The target was an ACB domain-containing protein from Agaricales.

Target sequence: MRPFSSREFYIPRQSSSAIMSEAKFNKAVEIIQSLPKDGPVKPSQEDQLFFYARYKQATIGDVNTTRPGMLDFTGKAKWDAWASVKGTSKEDAYKQYVERLIEILKAAGDEASKKHIEEIEAA

Starting binder: PDLGMSPEEVDELRDREIERAQRAIDDYEAGKLSEEDFRKIMARFTAIMPILAQALIWNHLFD

Predicted structure:
Amino acid sequence: MRPFSSREFYIPRQSSSAIMSEAKFNKAVEIIQSLPKDGPVKPSQEDQLFFYARYKQATIGDVNTTRPGMLDFTGKAKWDAWASVKGTSKEDAYKQYVERLIEILKAAGDEASKKHIEEIEAA
Amino acid sequence: PDLGMSPEEVDELRDREIERAQRAIDDYEAGKLSEEDFRKIMARFTAIMPILAQALIWNHLFD
Repeated sequence: MRPFSSREFYIPRQSSSAIMSEAKFNKAVEIIQSLPKDGPVKPSQEDQLFFYARYKQATIGDVNTTRPGMLDFTGKAKWDAWASVKGTSKEDAYKQYVERLIEILKAAGDEASKKHIEEIEAA
Repeated sequence: PDLGMSPEEVDELRDREIERAQRAIDDYEAGKLSEEDFRKIMARFTAIMPILAQALIWNHLFD
């Protein structure tokens, strides 16, 4: 007699209309570059490293440089962030970048951020 | 991170502090610098670099 297992979980795996495009990624990069210094959107250091790592992974691919030297504290932090996403596909890096920015923009909730979300979604 | 500094000023400060820290390491290893003075210089370095970190990462986000 065979045992029956009921561990089936539905997980949508196929690309859907929600898969991030290069166009949405490029818009997200433009928005980050344009953020006013005195505005309500102030990405944390962790957010900045998150964006850096996915930007490098999406545009270059896996980390391809040597880790910076002992005294280059921020260079090491950037390298470590990029190395931590080794193996992530370009498409997933685009998606993760865009989703994180939208999350930050939603949390800020100001009118400029709402417009930026619309720009990303329309891209 | 509003340090009131241009990106170039932040880069210059980072470079100056790294050079100063490296010189202190070299001088200490050569016996030219007391342990007390070495520790003071390295304490300053470790206090300054985290303050600069967000600006350094932000200014070079696409490097």

All complexes were modeled, and all binding outcomes are predictions from those models rather than measurements.

The first step made E29K and F62H in the binder, and predicted recognition of the target improved greatly. Position 29, in helix 1, made no lasting contact either way. In the C-terminal loop, F62 had rested against target V29, Q33 and Y55. H62 exchanged Q33 for I32 and hydrogen-bonded to target Y97, while binder L61 gained target F51. A ring with polar nitrogens probably suited this partly polar site, though neither mutation was tested alone. This became the parent sequence.

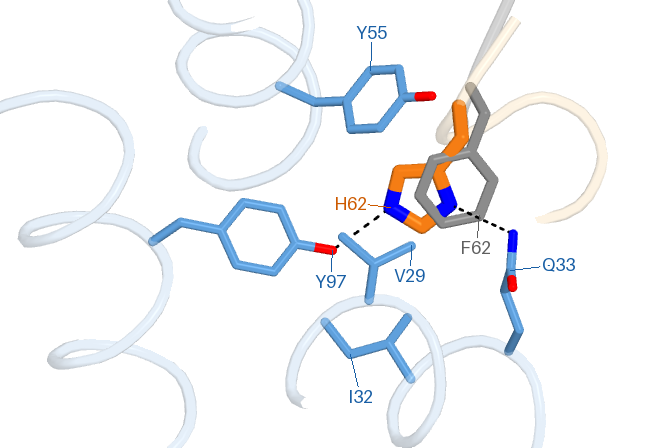
F62H with target V29, I32, Q33, Y55 and Y97; old side chains are gray, new ones orange and target residues blue. In every panel, a dashed line is a polar contact in that particular model; only those that persist from model to model count as bonds in the text.

As for A53L, A55D, H62F and D63E, predicted binding was far looser. The binder could not be placed reliably, so no new contacts could be read. Phenylalanine could not supply H62's hydrogen bond to target Y97, one possible cause among several.

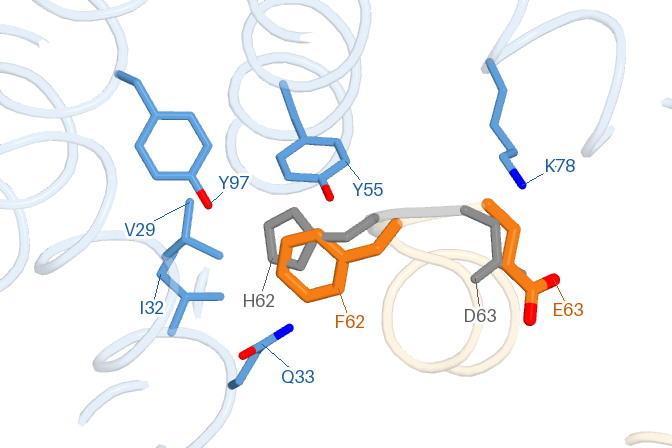
H62F and D63E with target V29, I32, Q33, Y55, K78 and Y97.

Q22P, A53T, L56R and I57L were unfavorable for predicted binding. In helix 2, T53 reached target F73 and T74, and R56 and L57 kept their predecessors' partners. However, binder A21, I25 and F45 all lost target L71. Proline may have distorted helix 1, loosening the hydrophobic cluster around that leucine.

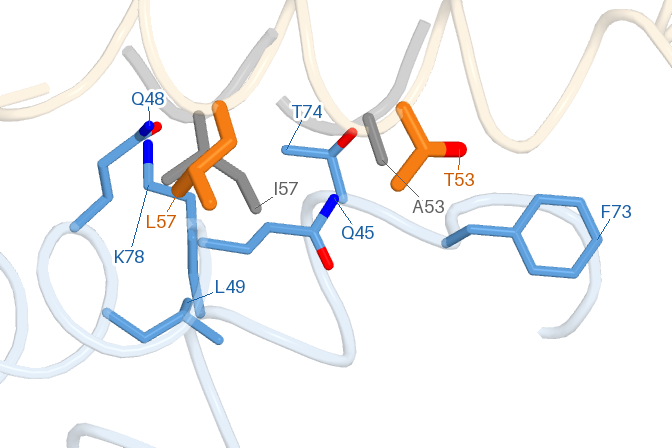
I57L and A53T with target Q45, Q48, L49, F73, T74 and K78.

With I18N, A53M, I57F and H62N, the binder was expected to bind far less avidly, and its placement was uncertain. I18 had touched target L71, and I57 had fitted among target Q45, Q48, L49 and K78. A polar residue at 18, a bulky ring at 57 or the missing ring at 62 could each have contributed.

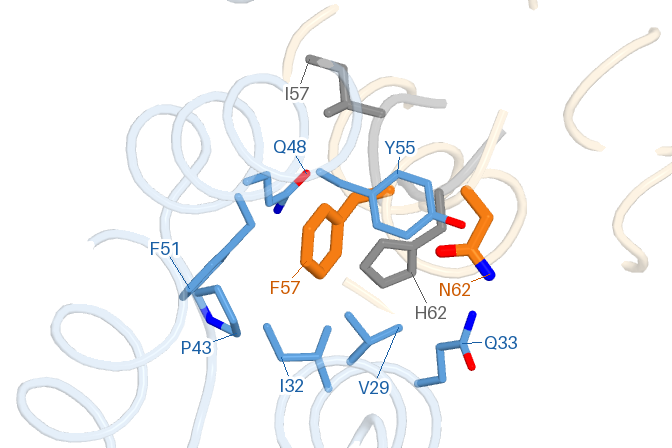
I57F and H62N with target V29, I32, Q33, P43, Q48, F51 and Y55.

When D2Y, I25A, F45Y and I57K were made, predicted recognition deteriorated sharply. No dependable complex emerged. Plausibly, alanine withdrew nonpolar surface from target L71, while lysine put a positive charge near target L49 and the like-charged K78.

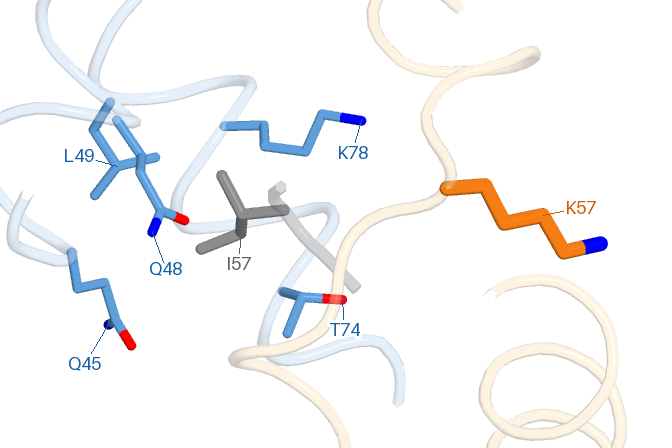
I57K, laid onto the parent's pose, with target Q45, Q48, L49, T74 and K78.

For I18K, A21I, A53T and L56V, modeled binding was looser. I21 kept target L71, and T53 and V56 lay against target T74, but K18 only grazed target L71 and D72. Binder F45 lost L71, I57 lost target Q48, and Q54 traded its hydrogen bond to the target's P43 backbone for contact with Q45. Weaker coverage of L71 was again a possible cause.

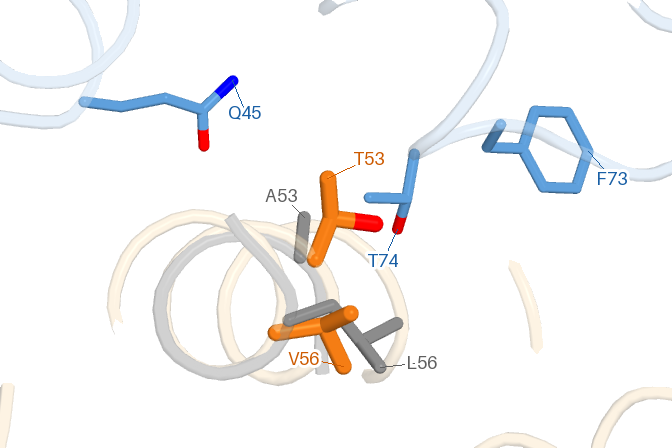
A53T and L56V with target Q45, F73 and T74.

I18R, A53L, Q54P and H62F were strongly unfavorable in the prediction. R18 added a salt bridge to target D72, and L53 settled against target Q45 and T74, which alanine had only brushed. Against that, P54 lost the hydrogen bond to target P43, F62 lost the one to Y97, and binder I57 and L61 lost target K78 and F51, respectively.

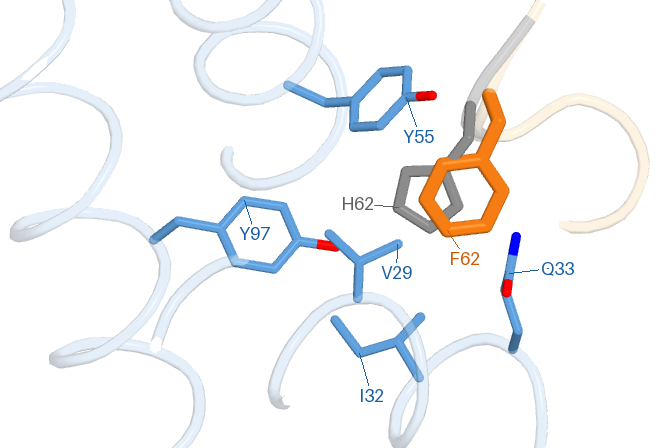
H62F with target V29, I32, Q33, Y55 and Y97.

With F45Y and H62F, the binder was likewise expected to bind far less avidly. Y45, in helix 2, kept target L71 and F73 and added a hydrogen bond to the L71 backbone. F62 returned to its original contacts, without target Y97, and binder L61 lost target F51. This smaller change sharpened suspicion of H62F, although a cost from the tyrosine remained possible.

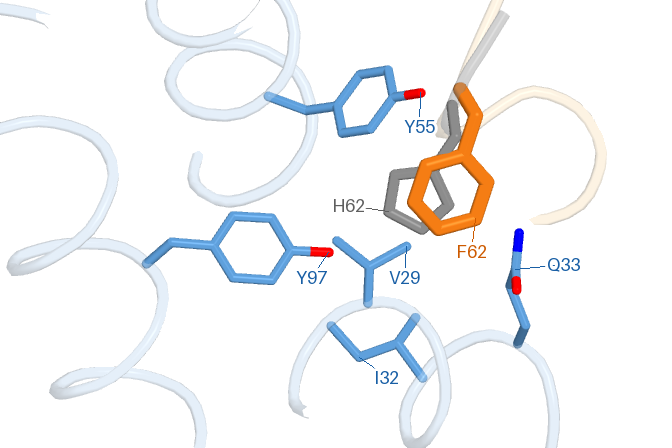
H62F with target V29, I32, Q33, Y55 and Y97.

Once A53P and W58F were made, predicted recognition fell steeply, leaving no trustworthy pose. Binder W58 had spanned target I32, L35, P43 and Q48. A smaller ring may have underfilled that site, or proline may have disrupted helix 2.

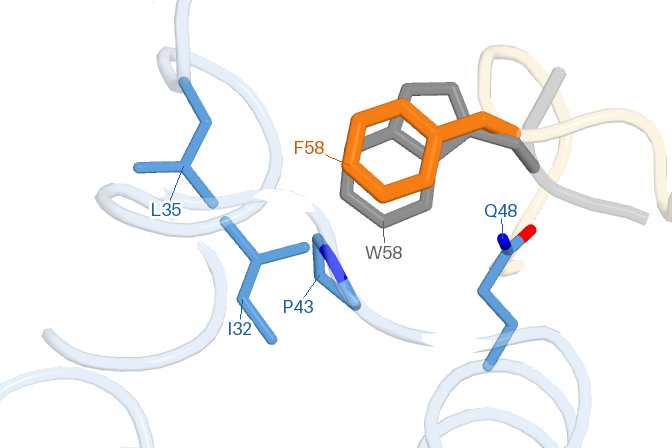
W58F with target I32, L35, P43 and Q48.

Regarding P50I, A53L, A55Y and H62F, computed binding was much looser. I50 skimmed target F73, Y55 found no partner, and L53 again met target Q45 and T74. The hydrogen bonds to target Y97 and P43 disappeared, as did contacts from binder I57 to target K78 and from L61 to target F51. Every step restoring F62 had fared badly, whatever accompanied it.

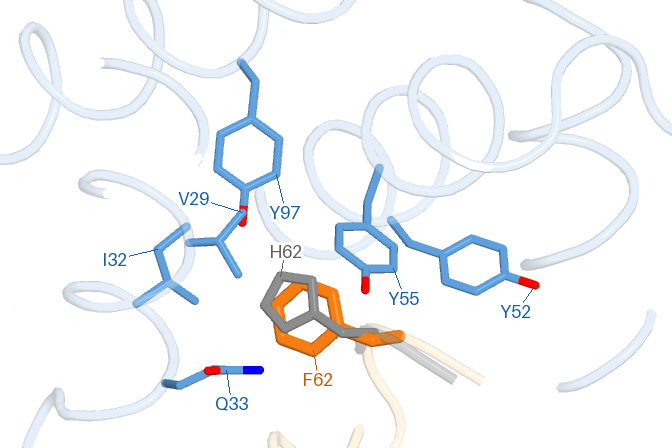
H62F with target V29, I32, Q33, Y52, Y55 and Y97.

A21G, I25M, F45W and L61F were highly unfavorable for predicted binding, and the model gave no settled arrangement. Binder positions 21, 25 and 45 had all touched target L71, while L61 had sat against target Q48, F51 and Y52. Glycine may have weakened helix 1, and the larger rings may have crowded either site.

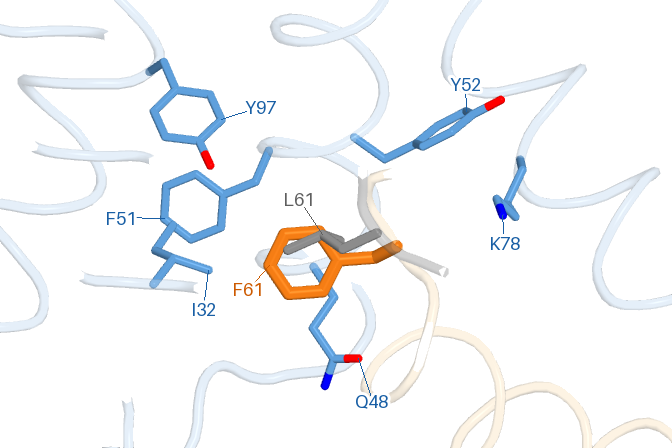
L61F with target I32, Q48, F51, Y52, K78 and Y97.

With I18Q, A21M, A53L and D63Q, the binder was expected to bind more avidly. Q18 replaced nonpolar contact with a hydrogen bond to the target's L71 backbone, M21 stayed against L71, and L53 engaged target Q45 and T74. Q63 gave up a backbone hydrogen bond to target K56.

The P43 bond and the I57–K78 and L61–F51 binder–target contacts vanished here too, so they were apparently dispensable, and A53L alone seemed unlikely to explain the earlier declines. H62 kept its bond to target Y97 and added one to Q33. These mutations joined the parent sequence, with the credit shared.

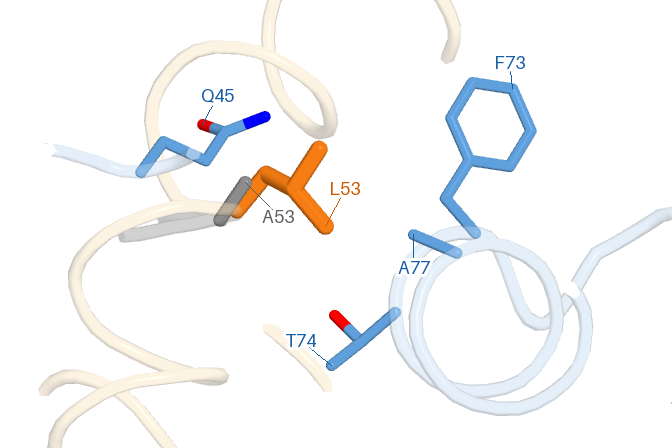
A53L with target Q45, F73, T74 and A77.

When L53F, L61M, H62Y and Q63E were made, predicted recognition deteriorated greatly. F53 added target F73 and A77, M61 kept leucine's partners, and E63 restored the backbone bond to target K56. Y62 lost the hydrogen bond to target Q33 but kept the one to Y97. Bonding to Y97 was therefore no guarantee, and histidine's smaller size may also have mattered.

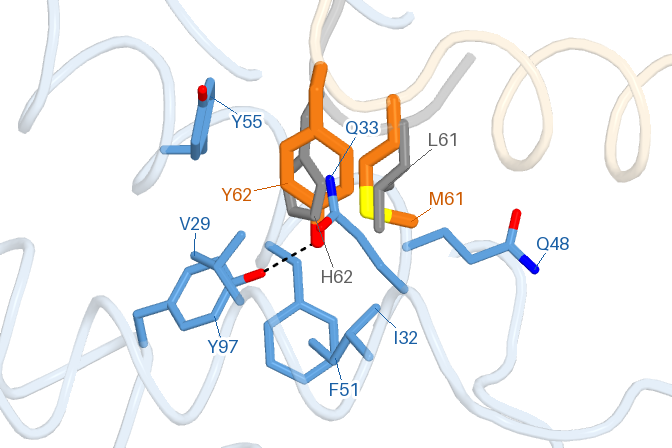
H62Y and L61M with target V29, I32, Q33, Q48, F51, Y55 and Y97.

As for I25V, T46V, L53V and L61M, modeled binding was far looser. V25 fell short of target L71, V46 lost a faint contact with target F73, and V53 only brushed target Q45, F73 and T74. M61 added target F51, but binder W58 lost target L35 and H62 its bond to Q33. Valine was probably too short at 25 and 53.

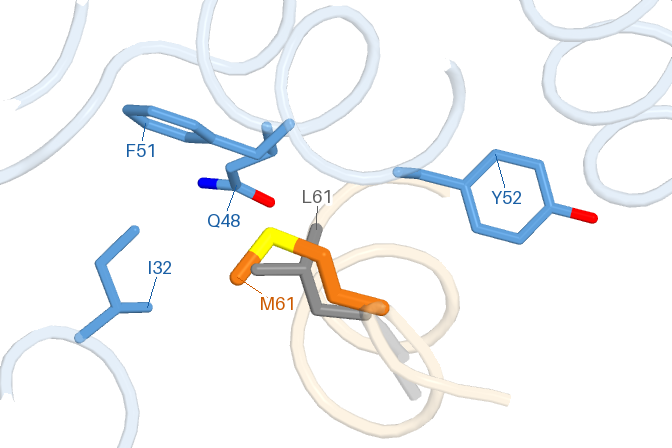
L61M with target I32, Q48, F51 and Y52.

Q18F, P50V, Q54N and L61M were unfavorable in the model. F18 swapped the hydrogen bond to target L71 for nonpolar contact, V50 stayed clear of the target, N54 bonded to target Q48, and M61 added target I32 and F51. Meanwhile, binder I25, F45 and W58 lost target L71, F73 and L35, respectively. Methionine's extra reach may have displaced its neighbors, though it was never isolated.

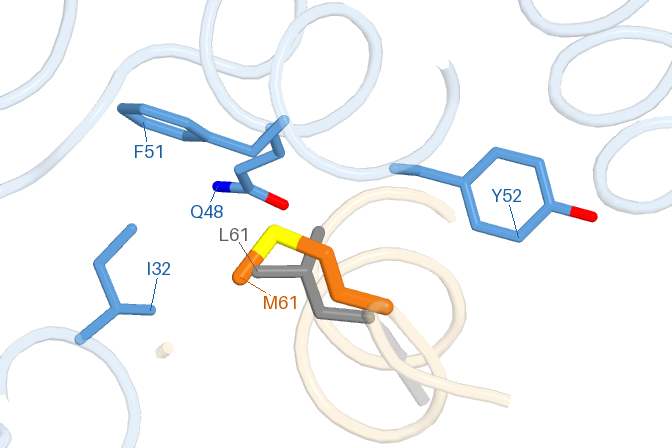
L61M with target I32, Q48, F51 and Y52.

With D2E, P7A, D27L and H60N, the binder was expected to bind much less avidly. E2 grazed target K37 and K42, A7 and L27 remained off the interface, and N60 kept the backbone hydrogen bond to target K78. Binder L61 lost target Y52, but the contacts hardly explained so large a drop.

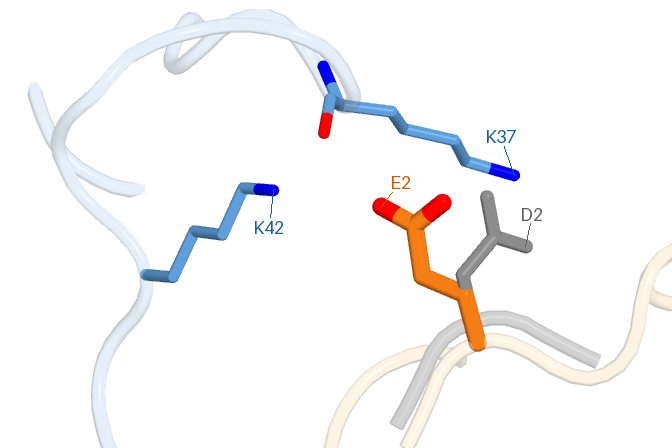
D2E with target K37 and K42.

When A43S, P50M, Q54P and A55Y were made in helix 2, predicted recognition improved. S43 and Y55 had no lasting partners. M50 reached target F73, which proline had not, and binder T46 also closed on that ring. P54 stayed against target Q45 and made a backbone hydrogen bond to Q48, while binder W58 lost its own. Better coverage of F73 was a plausible reason for the gain. Q54P and A55Y had previously appeared only alongside H62F, which may have masked their acceptability. All these mutations were kept.

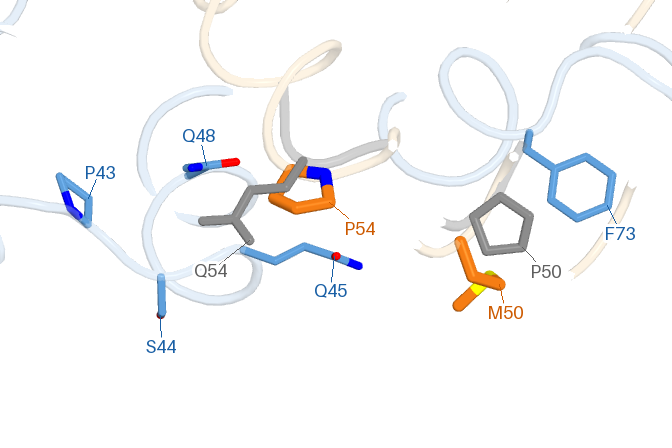
Q54P and P50M with target P43, S44, Q45, Q48 and F73.

This was the best design overall, with a confidently modeled interface and far better predicted binding than the start. It carried I18Q, A21M, E29K, A43S, P50M, A53L, Q54P, A55Y, F62H and D63Q.

Final binder: PDLGMSPEEVDELRDREQERMQRAIDDYKAGKLSEEDFRKIMSRFTAIMMILLPYLIWNHLHQ

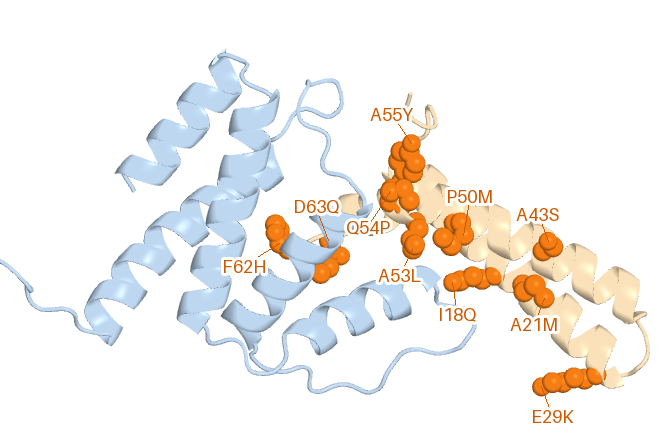
The final complex, with the target pale blue, the binder pale orange and side chains differing from the start as orange spheres.

For this target, the predictions favored nonpolar cover for the loop residues L71 and F73. Binder M21, I25 and F45 surrounded L71, with Q18 bonding to its backbone, while F45, T46, M49, M50 and L53 covered F73. Further along helix 2, they favored aliphatic side chains, with L53 and L56 against target T74 and P54 and I57 against target Q45 and, for I57, Q48 and L49. The large W58 ring spanned target I32, L35, P43 and Q48. At the C-terminal end, they favored leucine at 61 against target Q48 and Y52, and above all histidine at 62, a compact polar ring beside target V29, Q33, Y55 and Y97.

The predictions argued against replacing H62 or L61, shortening I25, changing F45, I57 or W58, and placing proline at 22 or 53, although all of these were tested only in combination. An added salt bridge or hydrogen bond did not by itself ensure better predicted binding.